Student: The target is a DUF6916 domain-containing protein from Pseudomonadaceae: MSESTAFLIPTREELQQADPEGFLLQITPERALKVSLLQVREGLPMTPDYDCYSLLIALPQGVRLPQATFNLFGPGREQPWMLLMSPVRPEPDGRQVLEAVIHSTRSQDFSNACQRKEVSDV

The starting design is a 66-residue minibinder: SNLSPEERRNLREFIRLLRRILKRIRRTADREGSEEVRREILEQLLQQLQPPAYPEIIRVIRDFQD

Predicted complex (target, then binder):
């Protein structure tokens, strides 16, 4: 019911429970890189209705990618998460690190207002 | 419109986060030389951050698009 953003954005819990070595980052329609989830970092949400966190992934040695939107596959998942990711400070071993920052509405229970709410101020 | 001190602090931190990411988008777009890349990345960022419609946030996004 409240899953429209869940298909696009990984939850904090999904990331924390996943095998950190089982992620794939799609670089072309035909190719994906095996990447490692290094950390789920806490952020500061703007209001209590939001959750804010970052995911940090390490690319394989020698791989460099620019800031871009990537498809990230969690372990054993067929549907990717589409995420804007940016290079940040590399790992000490030289691997490039990408960060996706997520600031999304926390899961709403059975409120239909979020799904069918019309924009009206009157 | 009347924000508590905590709400105002959180707004400032969100704006700082937003500007940090936008600065990187500008550098990326400058290197690629494409307004289309900039717009697409911005649209993805907005889906990912789901910014609330505060005037200060709207202004930052509008100023970036200039």
């Amino acid at each position: 019911m409240s899953e429209s953003t869940a298909f696009l954005i990984p939850t904090r819990e999904e990331l924390q429970q996943a095998d950190p070595e089982g992620f794939l980052l799609q670089i072309t329609p035909e190719r994906a890189l095996k990447v490692s989830l290094l950390q789920v970092r806490e952020g500061l949400p703007m209001t209590p209705d939001y959750d804010c966190y970052s995911l940090l992934i390490a690319l394989p040695q020698g791989v460099r990618l620019p800031q871009a939107t990537f498809n990230l596959f969690g372990p054993g998942r067929e549907q990717p998460w589409m995420l804007l990711m940016s290079p940040v400070r590399p790992e000490p071993d030289g691997r490039q690190v990408l960060e996706a920052v997520i600031h999304s509405t926390r899961s709403q229970d059975f409120s239909n207002a979020c799904q069918r709410k019309e924009v009206s101020d009157v | 419109s009347n924000l508590s001190p905590e709400e105002r602090r959180n707004l400032r931190e969100f704006i700082r986060l937003l500007r940090r990411i936008l600065k990187r988008i500008r550098r990326t777009a400058d290197r690629e030389g494409s307004e289309e890349v900039r717009r697409e990345i911005l649209e993805q960022l907005l889906q990912q951050l789901q910014p609330p419609a505060y005037p200060e946030i709207i202004r930052v996004i509008r100023d970036f698009q200039d």

Where do they meet?

Tutor: The binder's first two helices lie against target strands carrying L84, V101 and H103. Its first helix and the loop after its second also meet a target loop around M46. Every structure and outcome here is computed, with no experiment behind it. Each trial is compared with the baseline, the best design so far.

Student: Does L to M at position 49 make this a better binder?

Tutor: No, it's predicted to be no different. At the end of helix 2, L49 rests against target V101 and H103. Methionine keeps the H103 packing and backbone hydrogen bond but loses V101, while binder Q50 trades a backbone bond to target Y50 for one to H103. Leucine stays.

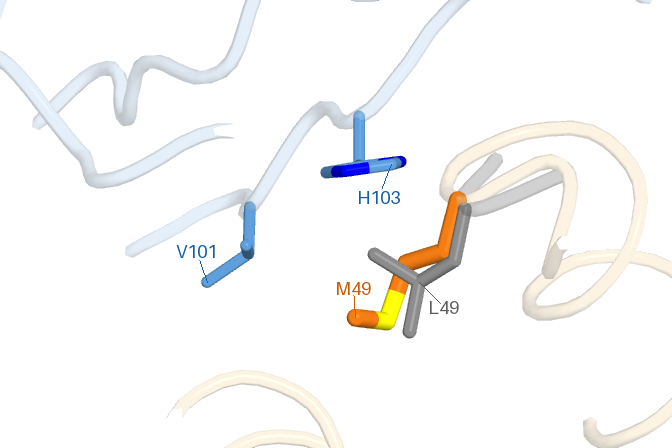
L to M at position 49, with the old side chain gray, the new one orange, and target V101 and H103 blue. Dashes in these pictures mark polar contacts in a single prediction; the text follows the consensus of the predictions, so the two can differ.

Student: If the baseline acquires P to Y at position 52, which way does binding move?

Tutor: Sharply downward, the prediction says. This loop proline nestles against target M46 and Y50, and with tyrosine no reliable complex emerges. Proline's compact, rigid ring may shape the loop to fit there.

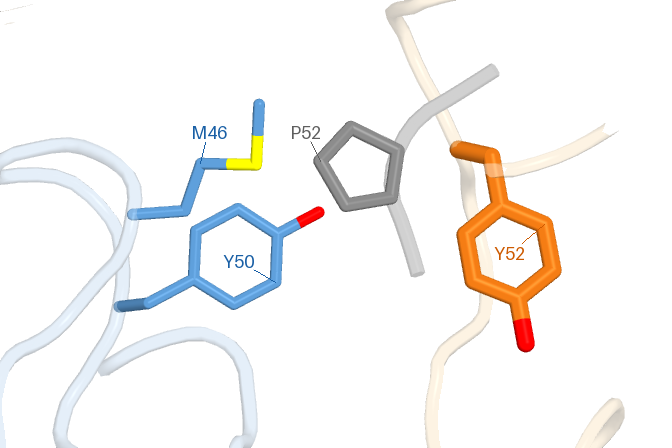
P to Y at position 52, overlaid on the baseline pose beside target M46 and Y50.

Student: With I to V at position 21 and L to R at position 49, does the binder hold on as well as before?

Tutor: No, it's expected to hold on far less well. Both original residues touch target V101, and the variant has no dependable placement. Shortening one and charging the other probably spoils that nonpolar contact, though their effects can't be separated.

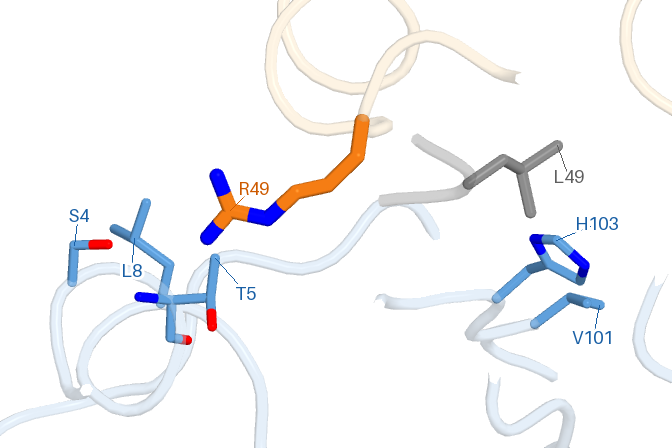
L to R at position 49, overlaid on the baseline pose near target V101 and H103.

Student: Does N to R at position 10 improve binding, or is it a liability?

Tutor: It improves predicted binding. In helix 1, N10 touches only target M46. Arginine keeps that, reaches L44 and hydrogen-bonds to the P45 backbone, although binder I57 loses its M46 contact. A long side chain with a hydrogen-donating tip seems to suit this target loop. R10 joins the baseline.

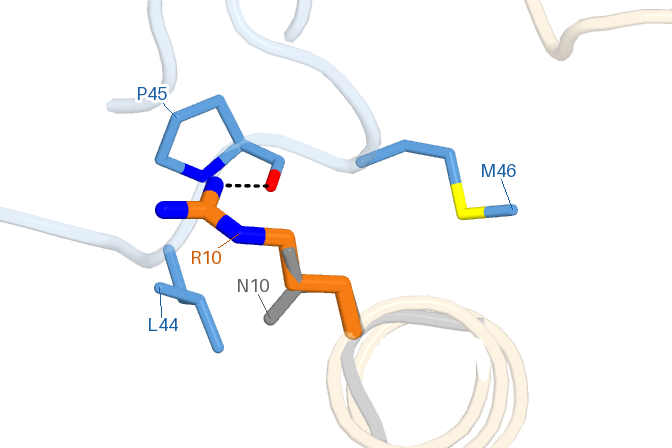
N to R at position 10, with target L44, P45 and M46.

Student: Do D to R at position 30 and I to F at position 41 strengthen binding?

Tutor: Yes, modelled binding strengthens, and both mutations are carried forward. In helix 2, I41 touches target L84, whereas the broader phenylalanine also covers Q67 and A68. Position 30 has no lasting target contact either way, so the ring is the likelier cause, though it isn't tested alone.

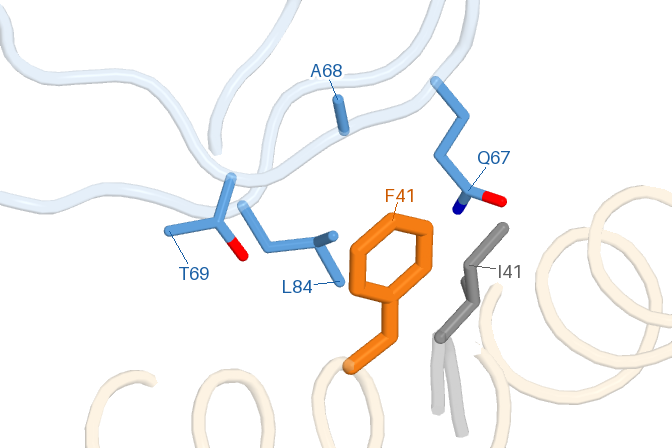
I to F at position 41, with target Q67, A68, T69 and L84.

Student: Do E to I at position 7 and L to K at position 49 make a better binder?

Tutor: No, a far worse one by prediction, with no trustworthy bound arrangement. E7 makes no steady contact, while L49 lies on target V101 and H103. As with arginine, a positive charge probably fits poorly there, although both trials include a second mutation.

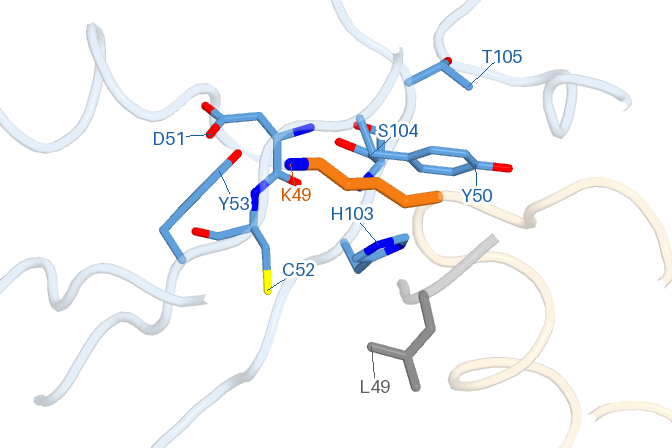
L to K at position 49, overlaid on the baseline pose near target Y50 and H103.

Student: Suppose the baseline gains N to V at position 2 and L to F at position 11. Where does binding go?

Tutor: Probably nowhere; the prediction stays flat. Position 2 remains off the interface, and either nonpolar side chain at 11 leans on target M46. The ring finds no extra partner, and neither mutation is kept.

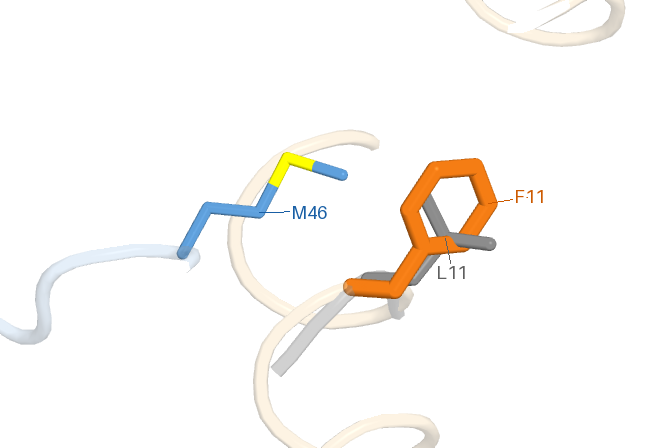
L to F at position 11, with target M46.

Student: Does the variant with Q to R at position 47 still hold on as well?

Tutor: Yes, about as well in the model. The baseline's glutamine, in helix 2, lies against target F7, and arginine does likewise. The charge brings no apparent benefit, so Q47 stays.

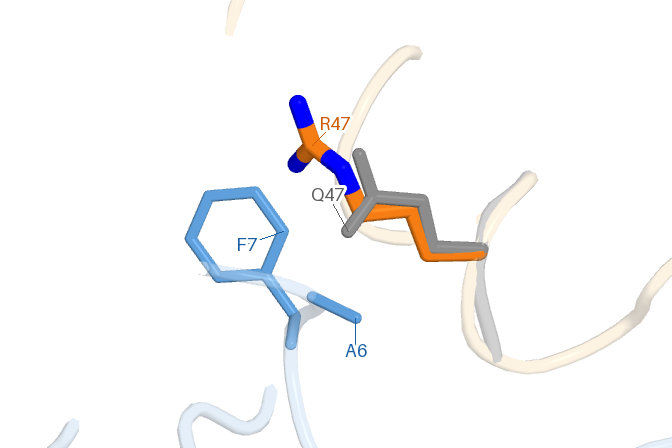
Q to R at position 47, with target A6 and F7.

Student: Are S to N at position 1 and P to E at position 52 an improvement or a liability?

Tutor: A large predicted liability, leaving the binder's placement uncertain. S1 has no stable target contact, whereas P52 meets target M46 and Y50. Two very different replacements now accompany large losses, suggesting that proline itself matters.

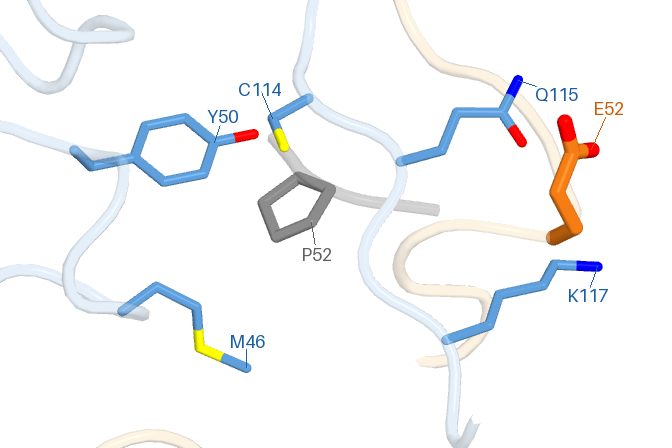
P to E at position 52, overlaid on the baseline pose beside target M46 and Y50.

Student: Do R to L at position 24 and Q to I at position 48 strengthen binding?

Tutor: No, computed binding gets much weaker, and no convincing complex forms. R24 only grazes the target in the baseline. Q48, however, sits against target L83 and L84 and hydrogen-bonds to the backbones of L84 and V101. Isoleucine's side chain cannot make those bonds, which plausibly explains the loss.

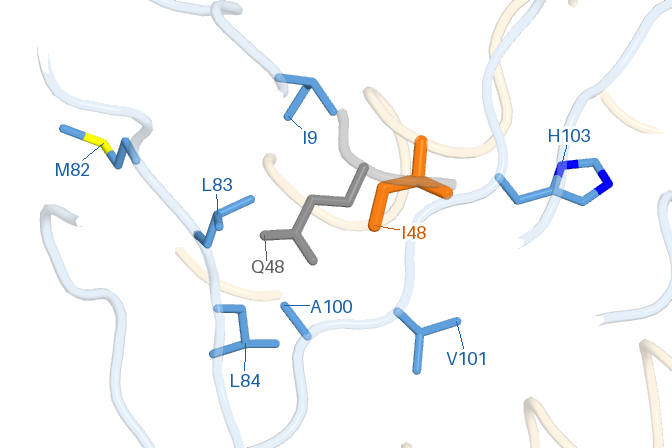
Q to I at position 48, overlaid on the baseline pose near target L83, L84 and V101.

Student: Do F to W at position 41 and Q to S at position 48 make a better binder?

Tutor: No, it's predicted to be far worse. Tryptophan still covers target Q67, A68 and L84. Serine keeps the backbone-to-backbone bond with target H103 but loses glutamine's packing and side-chain bonds, and binder T28 loses its bond to target Q67. Serine looks too short, though tryptophan's bulk may contribute.

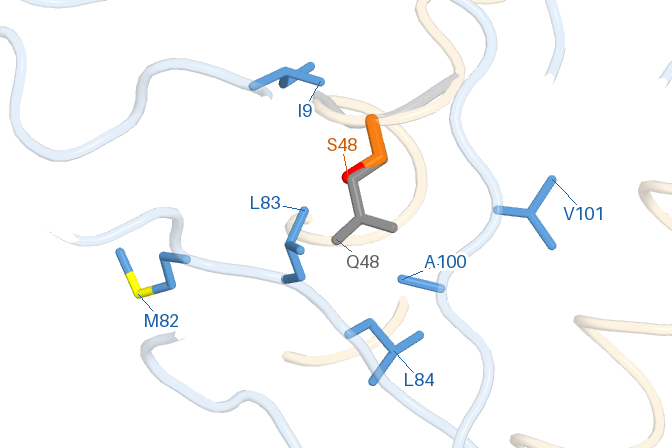
Q to S at position 48, with target L83, L84 and V101.

Student: With R to A at position 10 and Y to H at position 54, which way would binding move?

Tutor: Downward, most likely, by the model. Alanine retains target M46 but gives up L44 and the bond to P45. In the binder's loop, histidine loses tyrosine's contact with target M46. Either could matter, though the earlier gain from arginine points toward position 10.

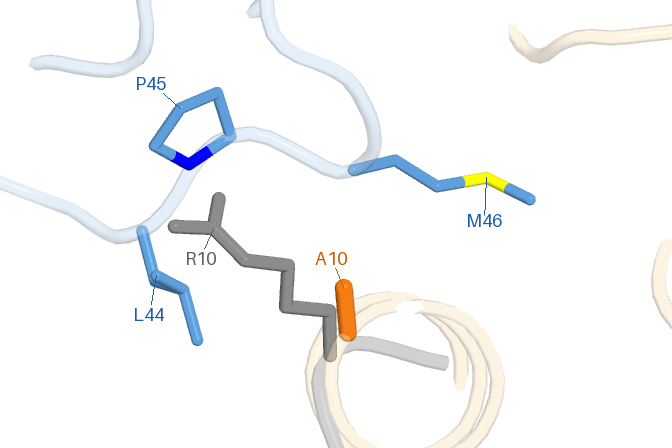
R to A at position 10, with target L44, P45 and M46.

Student: With Y to D at position 54 alone, does the binder hold on as well as before?

Tutor: Yes, predicted binding is about level. Aspartate only brushes target M46, so tyrosine's packing appears dispensable. That supports blaming the previous drop mainly on losing R10. The baseline is unchanged.

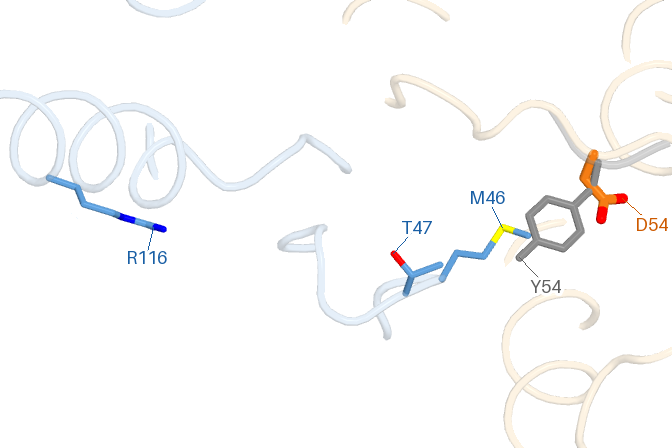
Y to D at position 54, with target M46, T47 and R116.

Student: Do F to D at position 14 and F to V at position 41 improve binding, or are they a liability?

Tutor: They're a severe liability in the prediction, which finds no reliable fit. F14, in helix 1, spans target M46 and H103, and F41 covers target Q67, A68 and L84. Aspartate would put charge against methionine, and valine offers less surface, so either or both could be responsible.

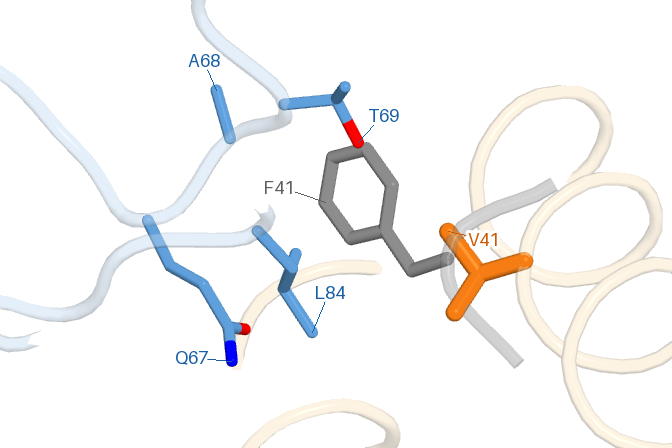
F to V at position 41, overlaid on the baseline pose near target Q67, A68 and L84.

Student: Does N to R at position 2 strengthen binding?

Tutor: No, expected binding stays about the same. Near the binder's N terminus, neither residue holds a steady contact with the target. N2 stays.

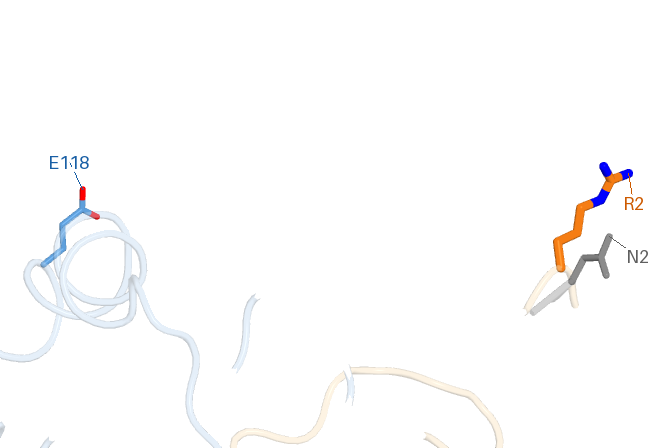
N to R at position 2, with target E118.

Student: Do R to N at position 20 and Q to T at position 50 make a better binder?

Tutor: No, it's computed to be no different. Position 20 loses a glancing contact with target E99. In the binder's loop, threonine keeps the backbone bond to target Y50 and exchanges glutamine's S104 packing and T105 bonds for a bond to the H103 backbone. Binder I25 gains a backbone bond to target Q67. These changes may offset one another, and neither mutation is kept.

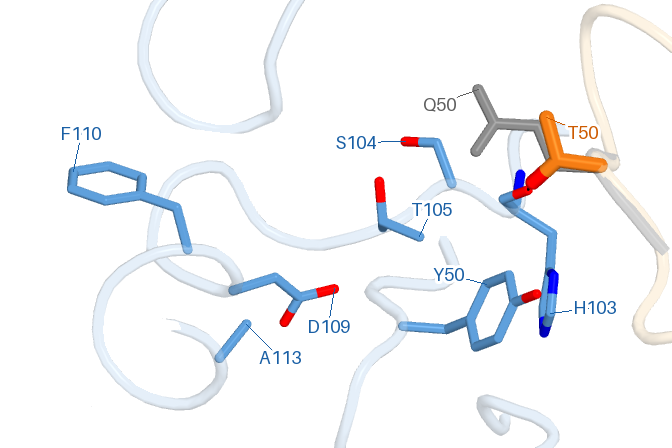
Q to T at position 50, with target Y50, H103, S104 and T105.

Student: If the baseline acquires I to S at position 25, where does binding go?

Tutor: Steeply downward, according to the prediction. I25, in helix 1, presses against target L84 in the baseline, and the serine variant can't be placed with confidence. A small polar side chain probably leaves that leucine poorly covered, and may also weaken the helix.

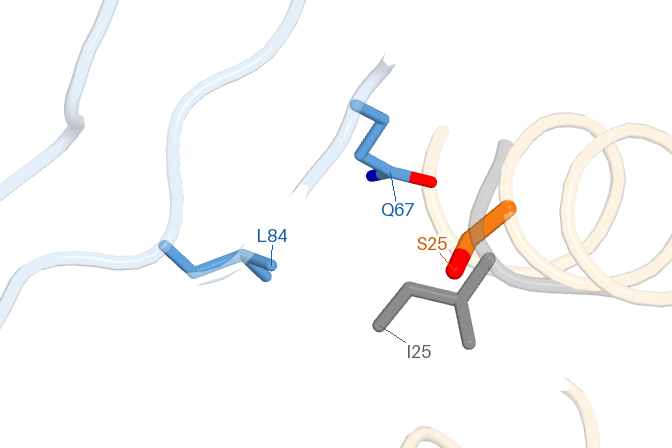
I to S at position 25, overlaid on the baseline pose beside target Q67 and L84.

Student: With E to Y at position 7 and Q to W at position 44, does it still hold on as well?

Tutor: No, its modelled hold is far weaker, with no well-defined complex. E7 lacks a steady contact, but Q44 in helix 2 fits against target T69, M82 and L84 and bonds to the M82 backbone. Tryptophan probably crowds that site. Still, both trials that alter E7 fare badly, so its role can't be excluded.

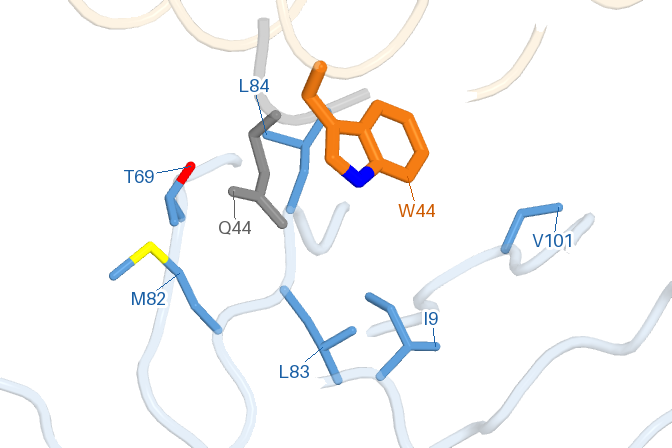
Q to W at position 44, overlaid on the baseline pose near target T69, M82 and L84.

Student: Do L to K at position 17 and Q to N at position 47 help binding or hurt it?

Tutor: They hurt predicted binding badly, and the binder shifts on the target. L17, in helix 1, rests on target V101, which lysine hardly touches. Asparagine leaves target F7 and merely skims A6 and I9. Since position 47 tolerates arginine, charge beside V101 is the stronger suspect, though shortening Q47 may also cost something.

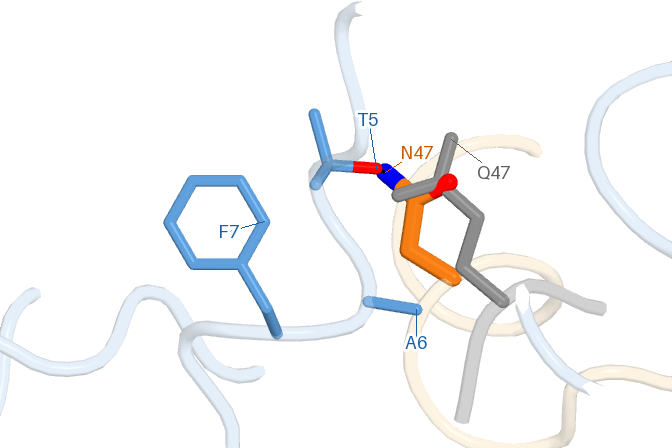
Q to N at position 47, with target T5, A6 and F7.

Student: Which design ranks highest overall?

Tutor: The one with N to R at position 10, D to R at position 30 and I to F at position 41. It's predicted to bind far better than the start, with a confidently modelled interface.

Its sequence is: SNLSPEERRRLREFIRLLRRILKRIRRTARREGSEEVRREFLEQLLQQLQPPAYPEIIRVIRDFQD

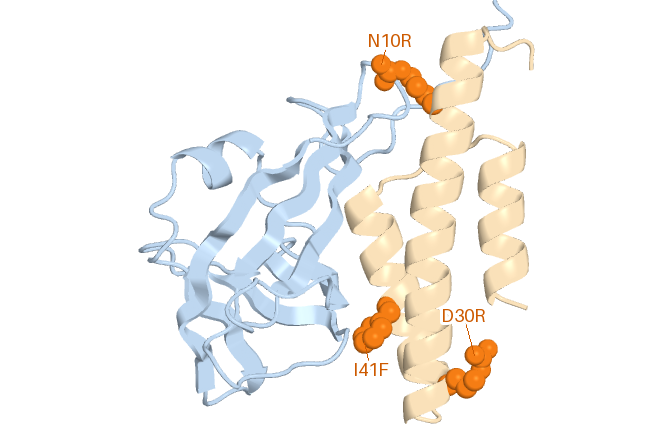
The final complex, with the target pale blue, the binder pale orange and the side chains that differ from the start as orange spheres.

Student: What does this target want from a binder?

Tutor: The predictions favor nonpolar cover for its strands: binder I25, F41 and L45 over target L84, and binder L17, I21 and L49 over target V101. Among these, they favor glutamines at 44 and 48, whose amides reach the target's backbone. Around target M46, they favor arginine at 10, phenylalanine at 14 and proline at 52.

Single mutations support R10, I25 and P52 most directly, while the other preferences rest on paired mutations or contacts alone. Binder positions 2, 11, 20, 47, 50 and 54 tolerate at least one alternative, and 49 accepts methionine. For predicted binding, avoid charge at 14, 17 or 49, small side chains at 25 or 41, bulk at 44, and replacing R10, Q48 or P52.